The target is a CsbD-like domain-containing protein, with the sequence: MNWDQIQGNWKQIKGSIQREWGELTDDDLDKVEGDRTKLIGVVQERYGLAKDEAERKVDEFAARDHSAV

The starting antibody Fv, numbered sequentially along each of VH and VL, is: VH: EVTLKESGPALVKPTQTLTLTCTFSGFSLSTSEMDFGWIRQPPGKALEWLANIYSSDDKNYNPSLKNRLTISKDTSKNQVVLTMTNMDPVDTATYYCARRKLGAFDVWGQGTMVTVSS VL: DIQMTQSPSSLSASVGDRVTITCLASEDVKPGVAWYQQKPGKAPKLLIYAARTLHSGVPSRFSGSGSGTDYTLTISSLQPEDFATYYCQQYRSLPRTFGGGTKVEIK

Folding the sequences together gives this model.
Amino acid sequence: MNWDQIQGNWKQIKGSIQREWGELTDDDLDKVEGDRTKLIGVVQERYGLAKDEAERKVDEFAARDHSAV
Amino acid sequence: EVTLKESGPALVKPTQTLTLTCTFSGFSLSTSEMDFGWIRQPPGKALEWLANIYSSDDKNYNPSLKNRLTISKDTSKNQVVLTMTNMDPVDTATYYCARRKLGAFDVWGQGTMVTVSS
Amino acid sequence: DIQMTQSPSSLSASVGDRVTITCLASEDVKPGVAWYQQKPGKAPKLLIYAARTLHSGVPSRFSGSGSGTDYTLTISSLQPEDFATYYCQQYRSLPRTFGGGTKVEIK
Repeated sequence: MNWDQIQGNWKQIKGSIQREWGELTDDDLDKVEGDRTKLIGVVQERYGLAKDEAERKVDEFAARDHSAV
Repeated sequence: EVTLKESGPALVKPTQTLTLTCTFSGFSLSTSEMDFGWIRQPPGKALEWLANIYSSDDKNYNPSLKNRLTISKDTSKNQVVLTMTNMDPVDTATYYCARRKLGAFDVWGQGTMVTVSS
Repeated sequence: DIQMTQSPSSLSASVGDRVTITCLASEDVKPGVAWYQQKPGKAPKLLIYAARTLHSGVPSRFSGSGSGTDYTLTISSLQPEDFATYYCQQYRSLPRTFGGGTKVEIK
């Protein structure tokens, strides 16, 4: 998926996000609203990752071909 | 249920190149999004991080050892390989491979002792 | 490089004691801190990541706390199997750095 597709389908994708990153709260995900930069930020904050590592993990998640829209 | 096992020479002469192989089972690199690292521990001393390799094939190296280290993976063999050039007696240590999960090393191999001596 | 200053370097304690180990980072690590337990001749085992999140299968007597530069591992009631060396590690910045270790011994 690209980020426009993720943002457009955010309600459906939040469940997959929480399965991937179980420490993210509903409030965390509500702040993200499908925004790549915001998702990187909350992953960094909750897991304490370096920015480049959080970017890799977020982009890896987005690149999965698990379901279209 | 992922397991890791380090293999390589127990004894290396100064200036030689060390090649260590980490073999994992339980998952294939081609079927999972696993990250790995190498850590060493000199006898009686603290742990020292050496390198990471990510599922994306991106790599990080300890800058104090940057020009001596190469990390790679072979997904067909379920292996991660560390090469360290120009070995010196101060590099004598137990070398561990480990899986990274969300920043931390959550699965470790049992380690392999490498002695650097004439 | 971020230095992780771990204290004490060793301690003696009895079964049932509350044990506290401190790790001081030279810079804010936001809580990119992990704690490991290592027994002689064995590989380290992950206890805690993200400063306070307990790794799967780790007993609840282990807890982590802290923020910014100050981080603490606590064992609420020491058990015989907890006599080991403990290491903190920051993973917020490169290079990844470990504390010097804290050896917990039987009193």

Every structure and binding outcome here is computed by a prediction model rather than measured.

## Variant 1: VH E33Y + VL Y91R

An acid in CDR-H1 becomes aromatic, and an aromatic in CDR-L3 becomes basic. The parent, meaning the best design so far, is the starting Fv, which is placed too uncertainly on the target to assign contacts. If these mutations are made, binding is predicted to be poorer. The variant's placement is also unreliable, so no contact explains the loss.

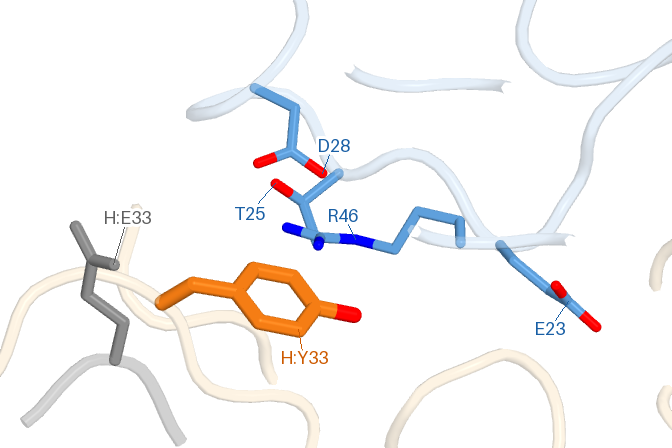
VH E33Y near target E23, D28 and R46, with the parent overlaid on the variant's pose, the old side chain gray, the new one orange and target residues blue. Dashes in these pictures mark polar contacts in a single prediction; a bond that most other predictions lack is treated as absent in the text.

## Variant 2: VH E33Y + VH D58S

The same tyrosine is paired with a serine in CDR-H2, removing two negative charges whose partners are unknown. With this pair, the modelled association with the target seems to deteriorate. No dependable complex emerges, and either mutation could be responsible.

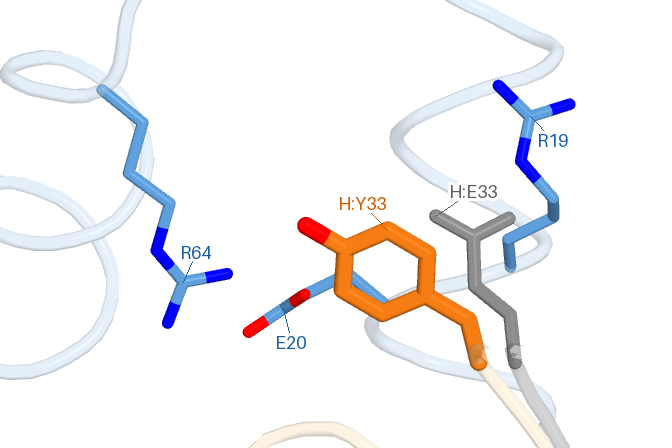
VH E33Y near target R19, E20 and R64, with the parent overlaid on the variant's pose.

## Variant 3: VL K30M

Methionine keeps much of the length of this CDR-L1 lysine but drops its charge. In the prediction, VL K30M appears to compromise binding. The loss belongs to this mutation alone, though its structural cause is unclear.

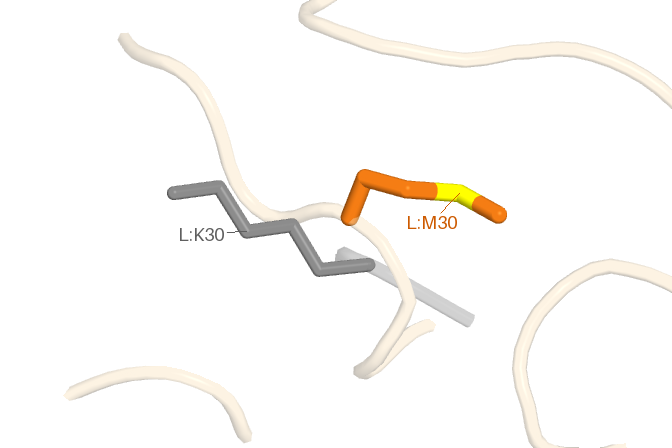
VL K30M, with no target residue near enough to show.

## Variant 4: VH D58P + VH L102M

Proline restricts the CDR-H2 backbone, while methionine replaces a branched CDR-H3 side chain with a more flexible one. It would seem that the pair leaves predicted affinity lower. The binding geometry remains unsettled, and the two effects cannot be separated.

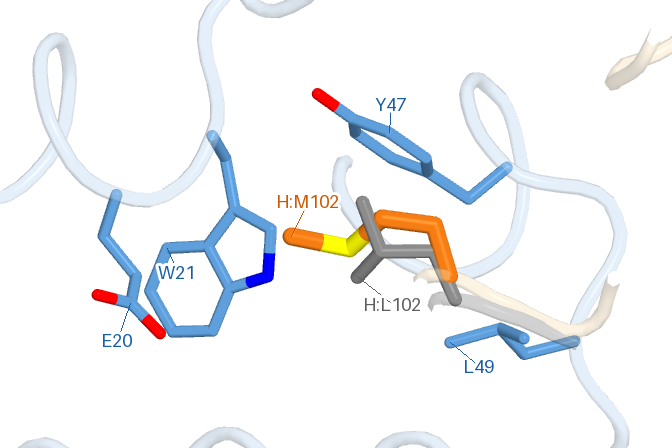
VH L102M with target E20, W21, Y47 and L49.

## Variant 5: VL G32E + VL R92F

CDR-L1 gains an acid and CDR-L3 trades a base for an aromatic ring, making VL more negative. With both in place, the target is expected to be engaged less well than by the parent. There are no trustworthy contacts to show whether charge or shape is at fault.

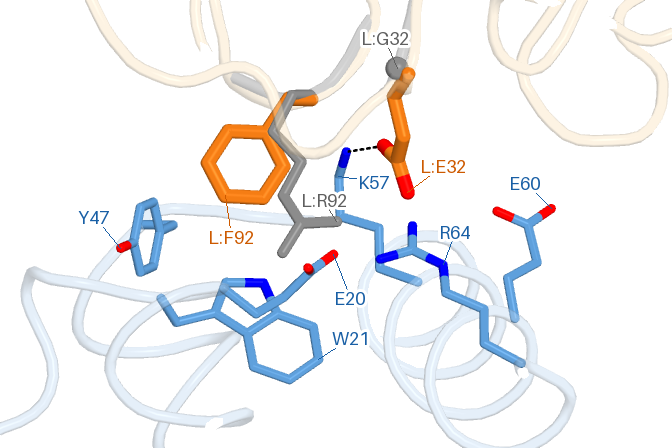
VL G32E + VL R92F near target W21, Y47, K57 and R64, with the parent overlaid on the variant's pose.

## Variant 6: VH L102V + VL G32R

The CDR-H3 leucine shortens to valine, and the CDR-L1 glycine becomes a long, basic residue. Assessed against the target, this variant shows a loss in computed affinity. Opposite charges at VL 32 have now both accompanied losses, although each came with another mutation.

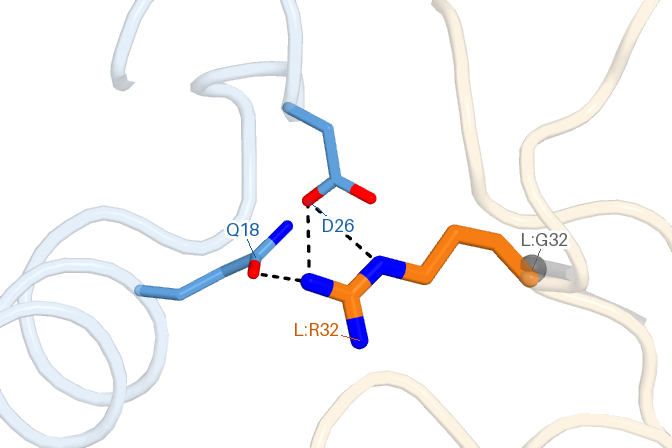
VL G32R near target Q18 and D26, with the parent overlaid on the variant's pose.

## Variant 7: VL G32H

Here the same glycine changes alone, acquiring an imidazole ring. If VL G32H is made, binding is expected to be poorer. The position may need glycine's small size or backbone freedom, an inference that fits all three replacements but has no reliable structure behind it.

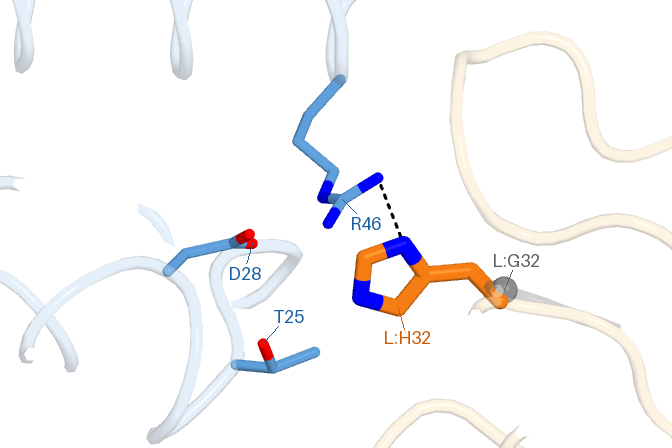
VL G32H near target T25, D28 and R46, with the parent overlaid on the variant's pose.

## Variant 8: VH D35L + VL R52G

An aspartate in CDR-H1 turns hydrophobic, and an arginine in CDR-L2 loses its side chain. With these mutations, the predicted association seems to weaken. Neither complex is defined well enough to say what the charges contribute.

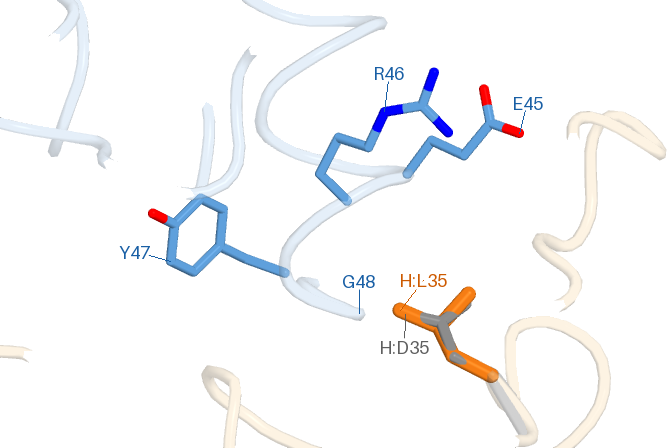
VH D35L near target E45, R46, Y47 and G48, with the parent overlaid on the variant's pose.

## Variant 9: VL Y91W + VL R92Y

Neighboring CDR-L3 positions gain aromatic bulk and give up a positive charge. By the calculation, the pair appears to compromise binding. Large rings can bury much surface, but these do not settle the Fv into a clear orientation.

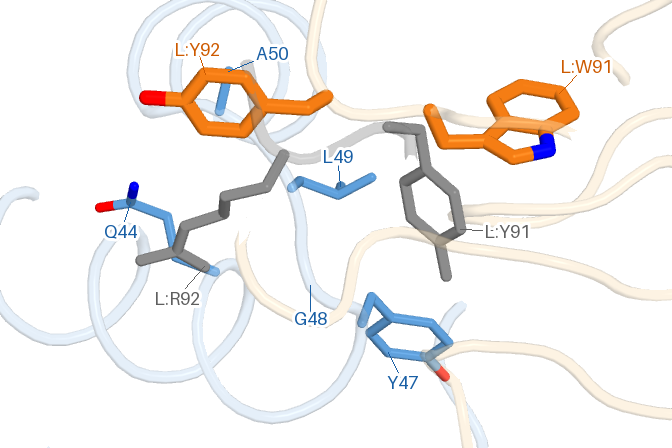
VL Y91W + VL R92Y with target Q44, Y47, G48, L49 and A50.

## Variant 10: VH E33R

This single mutation reverses a charge in CDR-H1. It would seem that VH E33R leaves modelled affinity lower. Together with the tyrosine variants, this suggests a preference for the acid, although the pose is too doubtful to identify a partner.

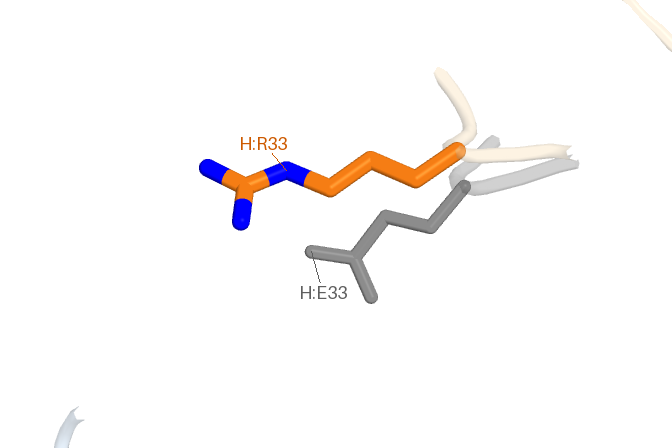
VH E33R, with the parent overlaid on the variant's pose and no target residue near enough to show.

## Variant 11: VH D58Q

The CDR-H2 aspartate becomes a longer, neutral amide. With VH D58Q in place, the target is predicted to be engaged worse than by the parent. Glutamine seems less suitable in this background, for reasons the uncertain complex cannot reveal.

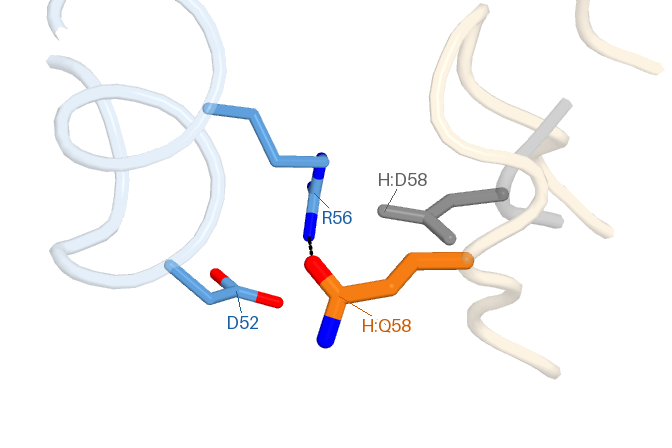
VH D58Q with target D52 and R56.

## Variant 12: VH Y54K + VL R96G

Lysine replaces a CDR-H2 tyrosine, and glycine replaces a CDR-L3 arginine. Set against the target, this variant gives a predicted loss in affinity. Again there are no reliable contacts to interpret, and the starting Fv remains the parent.

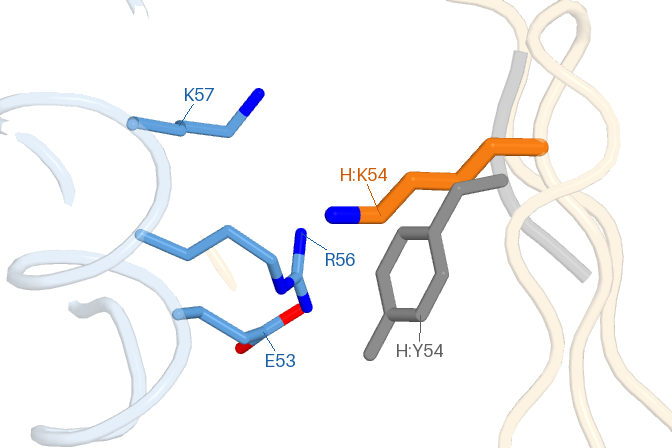
VH Y54K near target E53, R56 and K57, with the parent overlaid on the variant's pose.

## Variant 13: VH N60D + VH A104W

An amide in CDR-H2 becomes an acid, and a methyl group in CDR-H3 grows into a large aromatic side chain. Neither old residue has an assignable contact. If these mutations are made, binding is predicted to be far better.

The Fv now takes a well-defined position. VH D60 forms a salt bridge with target R56, despite lying near the like charge of target E53, and VH W104 rests against target Y47. A charge pair and an aromatic contact plausibly anchor different parts of the site, though neither can be credited alone. Both mutations are carried forward in the new parent.

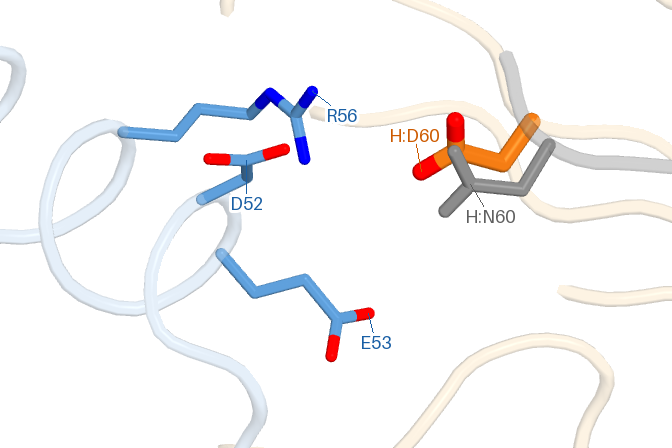
VH N60D with target D52, E53 and R56.

## Variant 14: VH E33Y + VL Y91R

The first pair returns in a parent whose contacts can be read. VH E33 makes a salt bridge with target R64 while sitting near the acidic target E60. VL Y91 hydrogen-bonds to the backbone of target Y47 and lies against target G48 and L49. With these mutations, the modelled association seems to deteriorate sharply.

The defined pose disappears. Tyrosine cannot replace the charge pair, and arginine probably fits the target loop less well than a flat ring does. Either could drive the loss, and neither is kept.

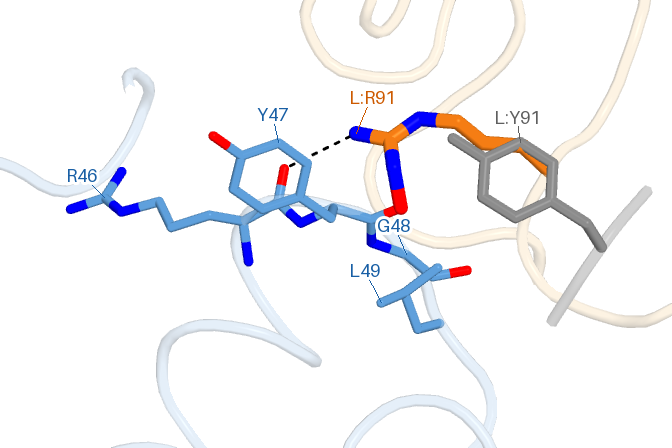
VL Y91R with target R46, Y47, G48 and L49.

## Variant 15: VH D58G + VL R96W

Both old residues form salt bridges: VH D58 with target R56, which it also leans against, and VL R96 with target E53. In the prediction, replacing them appears to boost binding.

VH G58 makes no lasting target contact, while VL W96 presses against target A50 and E53. The new packing may outweigh the lost bridges, particularly as target R56 and E53 have other charge partners in VH D60 and VH R100. Glycine could be helpful or merely tolerated, since it is not tested alone. This variant becomes the parent.

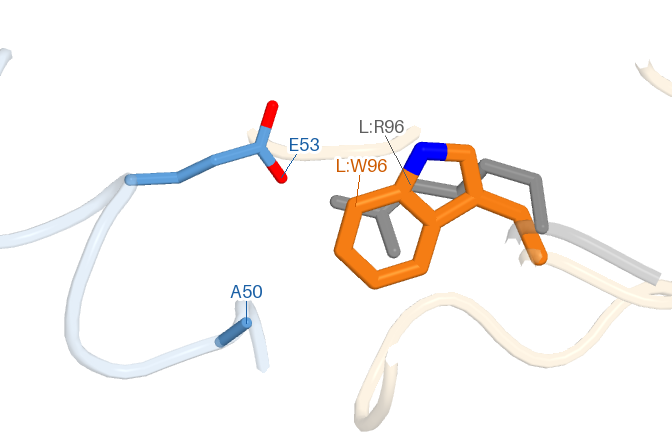
VL R96W with target A50 and E53.

## Variant 16: VH R100Q + VL Y91F

VH R100 in CDR-H3 forms a salt bridge with target E53. VL Y91 bonds to the target Y47 backbone and covers target G48 and L49. It would seem that this pair leaves predicted affinity much lower.

The Fv can no longer be placed reliably. Glutamine lacks the charge and phenylalanine lacks the hydroxyl, so modest changes in shape remove two polar interactions. At least one is probably important, and the parent stays unchanged.

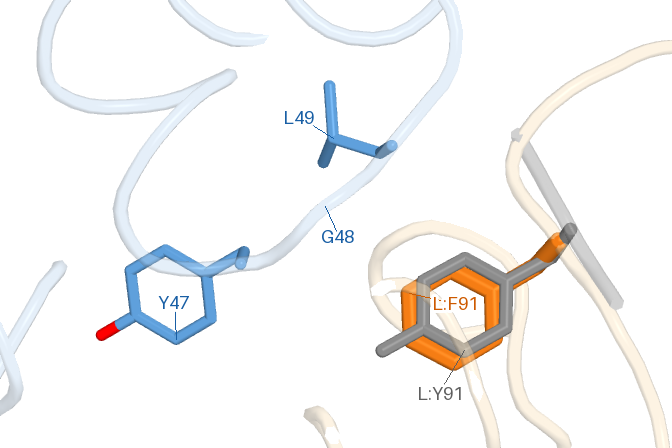
VL Y91F with target Y47, G48 and L49.

## Variant 17: VL W96Y

The CDR-L3 tryptophan that touches target A50 and E53 becomes a smaller ring bearing a hydroxyl. With VL W96Y in place, the target is expected to be engaged better than by the parent.

VL Y96 gives up target A50 but still lies against target E53 and now hydrogen-bonds to it. Elsewhere, VH N52 gains a hydrogen bond to target E53, and VH S56 bonds to target E60 through both backbone and side chain, while VL R92 loses its bond to the target Q44 backbone. Tyrosine probably suits this spot by combining packing with a well-placed donor, and it may let CDR-H2 seat better. It is carried forward.

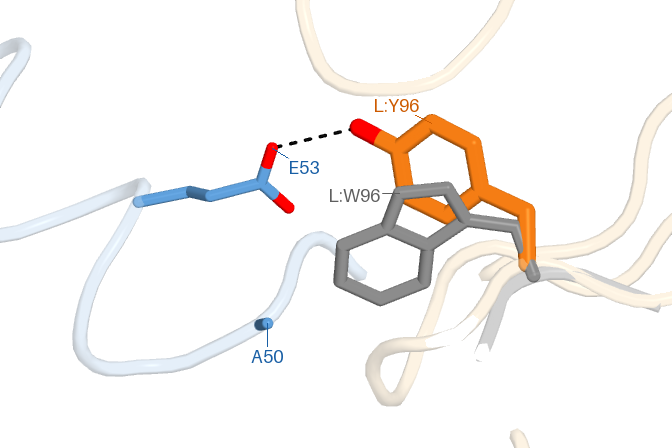
VL W96Y with target A50 and E53.

## Variant 18: VH E33H + VL P31D

VH E33, still close to target E60, lies along target R64 and forms a salt bridge with it. VL P31 in CDR-L1 sits against target Y47 and G48. Assessed against the target, this variant shows a large loss in computed affinity.

The complex becomes too uncertain to assign new contacts. Mostly neutral histidine is likely a poorer partner for arginine, and aspartate puts a charge where proline offered a nonpolar ring. Their shares of the loss are unknown, and both are dropped.

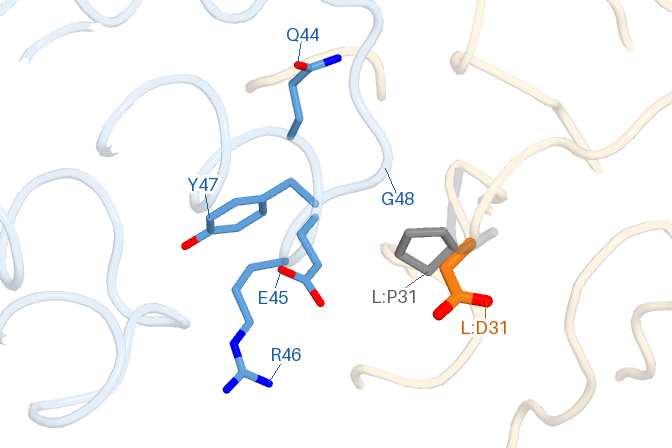
VL P31D with target Q44, E45, R46, Y47 and G48.

## What the predictions favor

The best design overall is variant 17, which is predicted to bind far better than the start. It carries VH D58G + VH N60D + VH A104W + VL R96Y, and its sequence is: VH: EVTLKESGPALVKPTQTLTLTCTFSGFSLSTSEMDFGWIRQPPGKALEWLANIYSSDGKDYNPSLKNRLTISKDTSKNQVVLTMTNMDPVDTATYYCARRKLGWFDVWGQGTMVTVSS VL: DIQMTQSPSSLSASVGDRVTITCLASEDVKPGVAWYQQKPGKAPKLLIYAARTLHSGVPSRFSGSGSGTDYTLTISSLQPEDFATYYCQQYRSLPYTFGGGTKVEIK

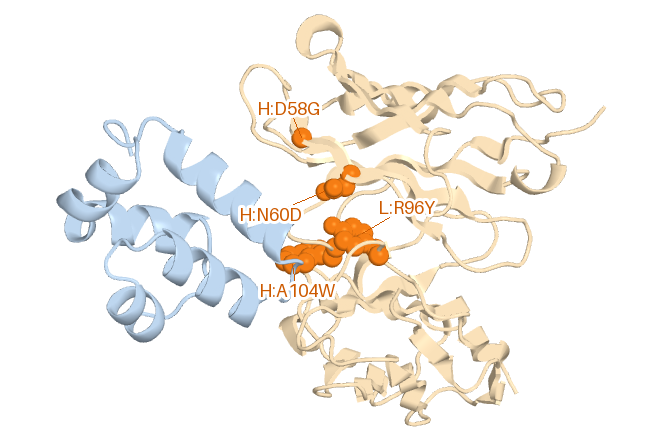
The final complex, with the target pale blue, the binder pale orange and side chains that differ from the start as orange spheres.

The predictions favor rings and hydrophobic side chains around target Y47, G48 and L49, where a helix runs into a loop. VH L102, VH W104, VL P31 and VL Y91 cover this patch, and the tyrosine also bonds to its backbone. VL R92 rests against target Q44 nearby.

Along the adjoining charged helix, they favor opposite charges and hydrogen-bond donors. Target E53 is the hub, met by a base at VH R100, tyrosines at VH Y54 and VL Y96, an amide at VH N52 and packing from VL L94. At VL 96, tyrosine is preferred to tryptophan in a direct comparison. The small hydroxyl side chains of VH S55 and S56 serve target E60. Acids at VH D60, D35 and E33 pair with target R56, K57 and, just past the helix, R64, respectively.

The predictions disfavor replacing VH E33 or VL Y91, enlarging VL G32 and putting methionine at VL K30. They also suggest caution at VH R100, VH L102 and VL P31, although these three and VL Y91 change only alongside other mutations. Not every salt bridge needs preserving: the favored design does without those of VH D58 and VL R96, while keeping an opposite charge beside both target R56 and target E53.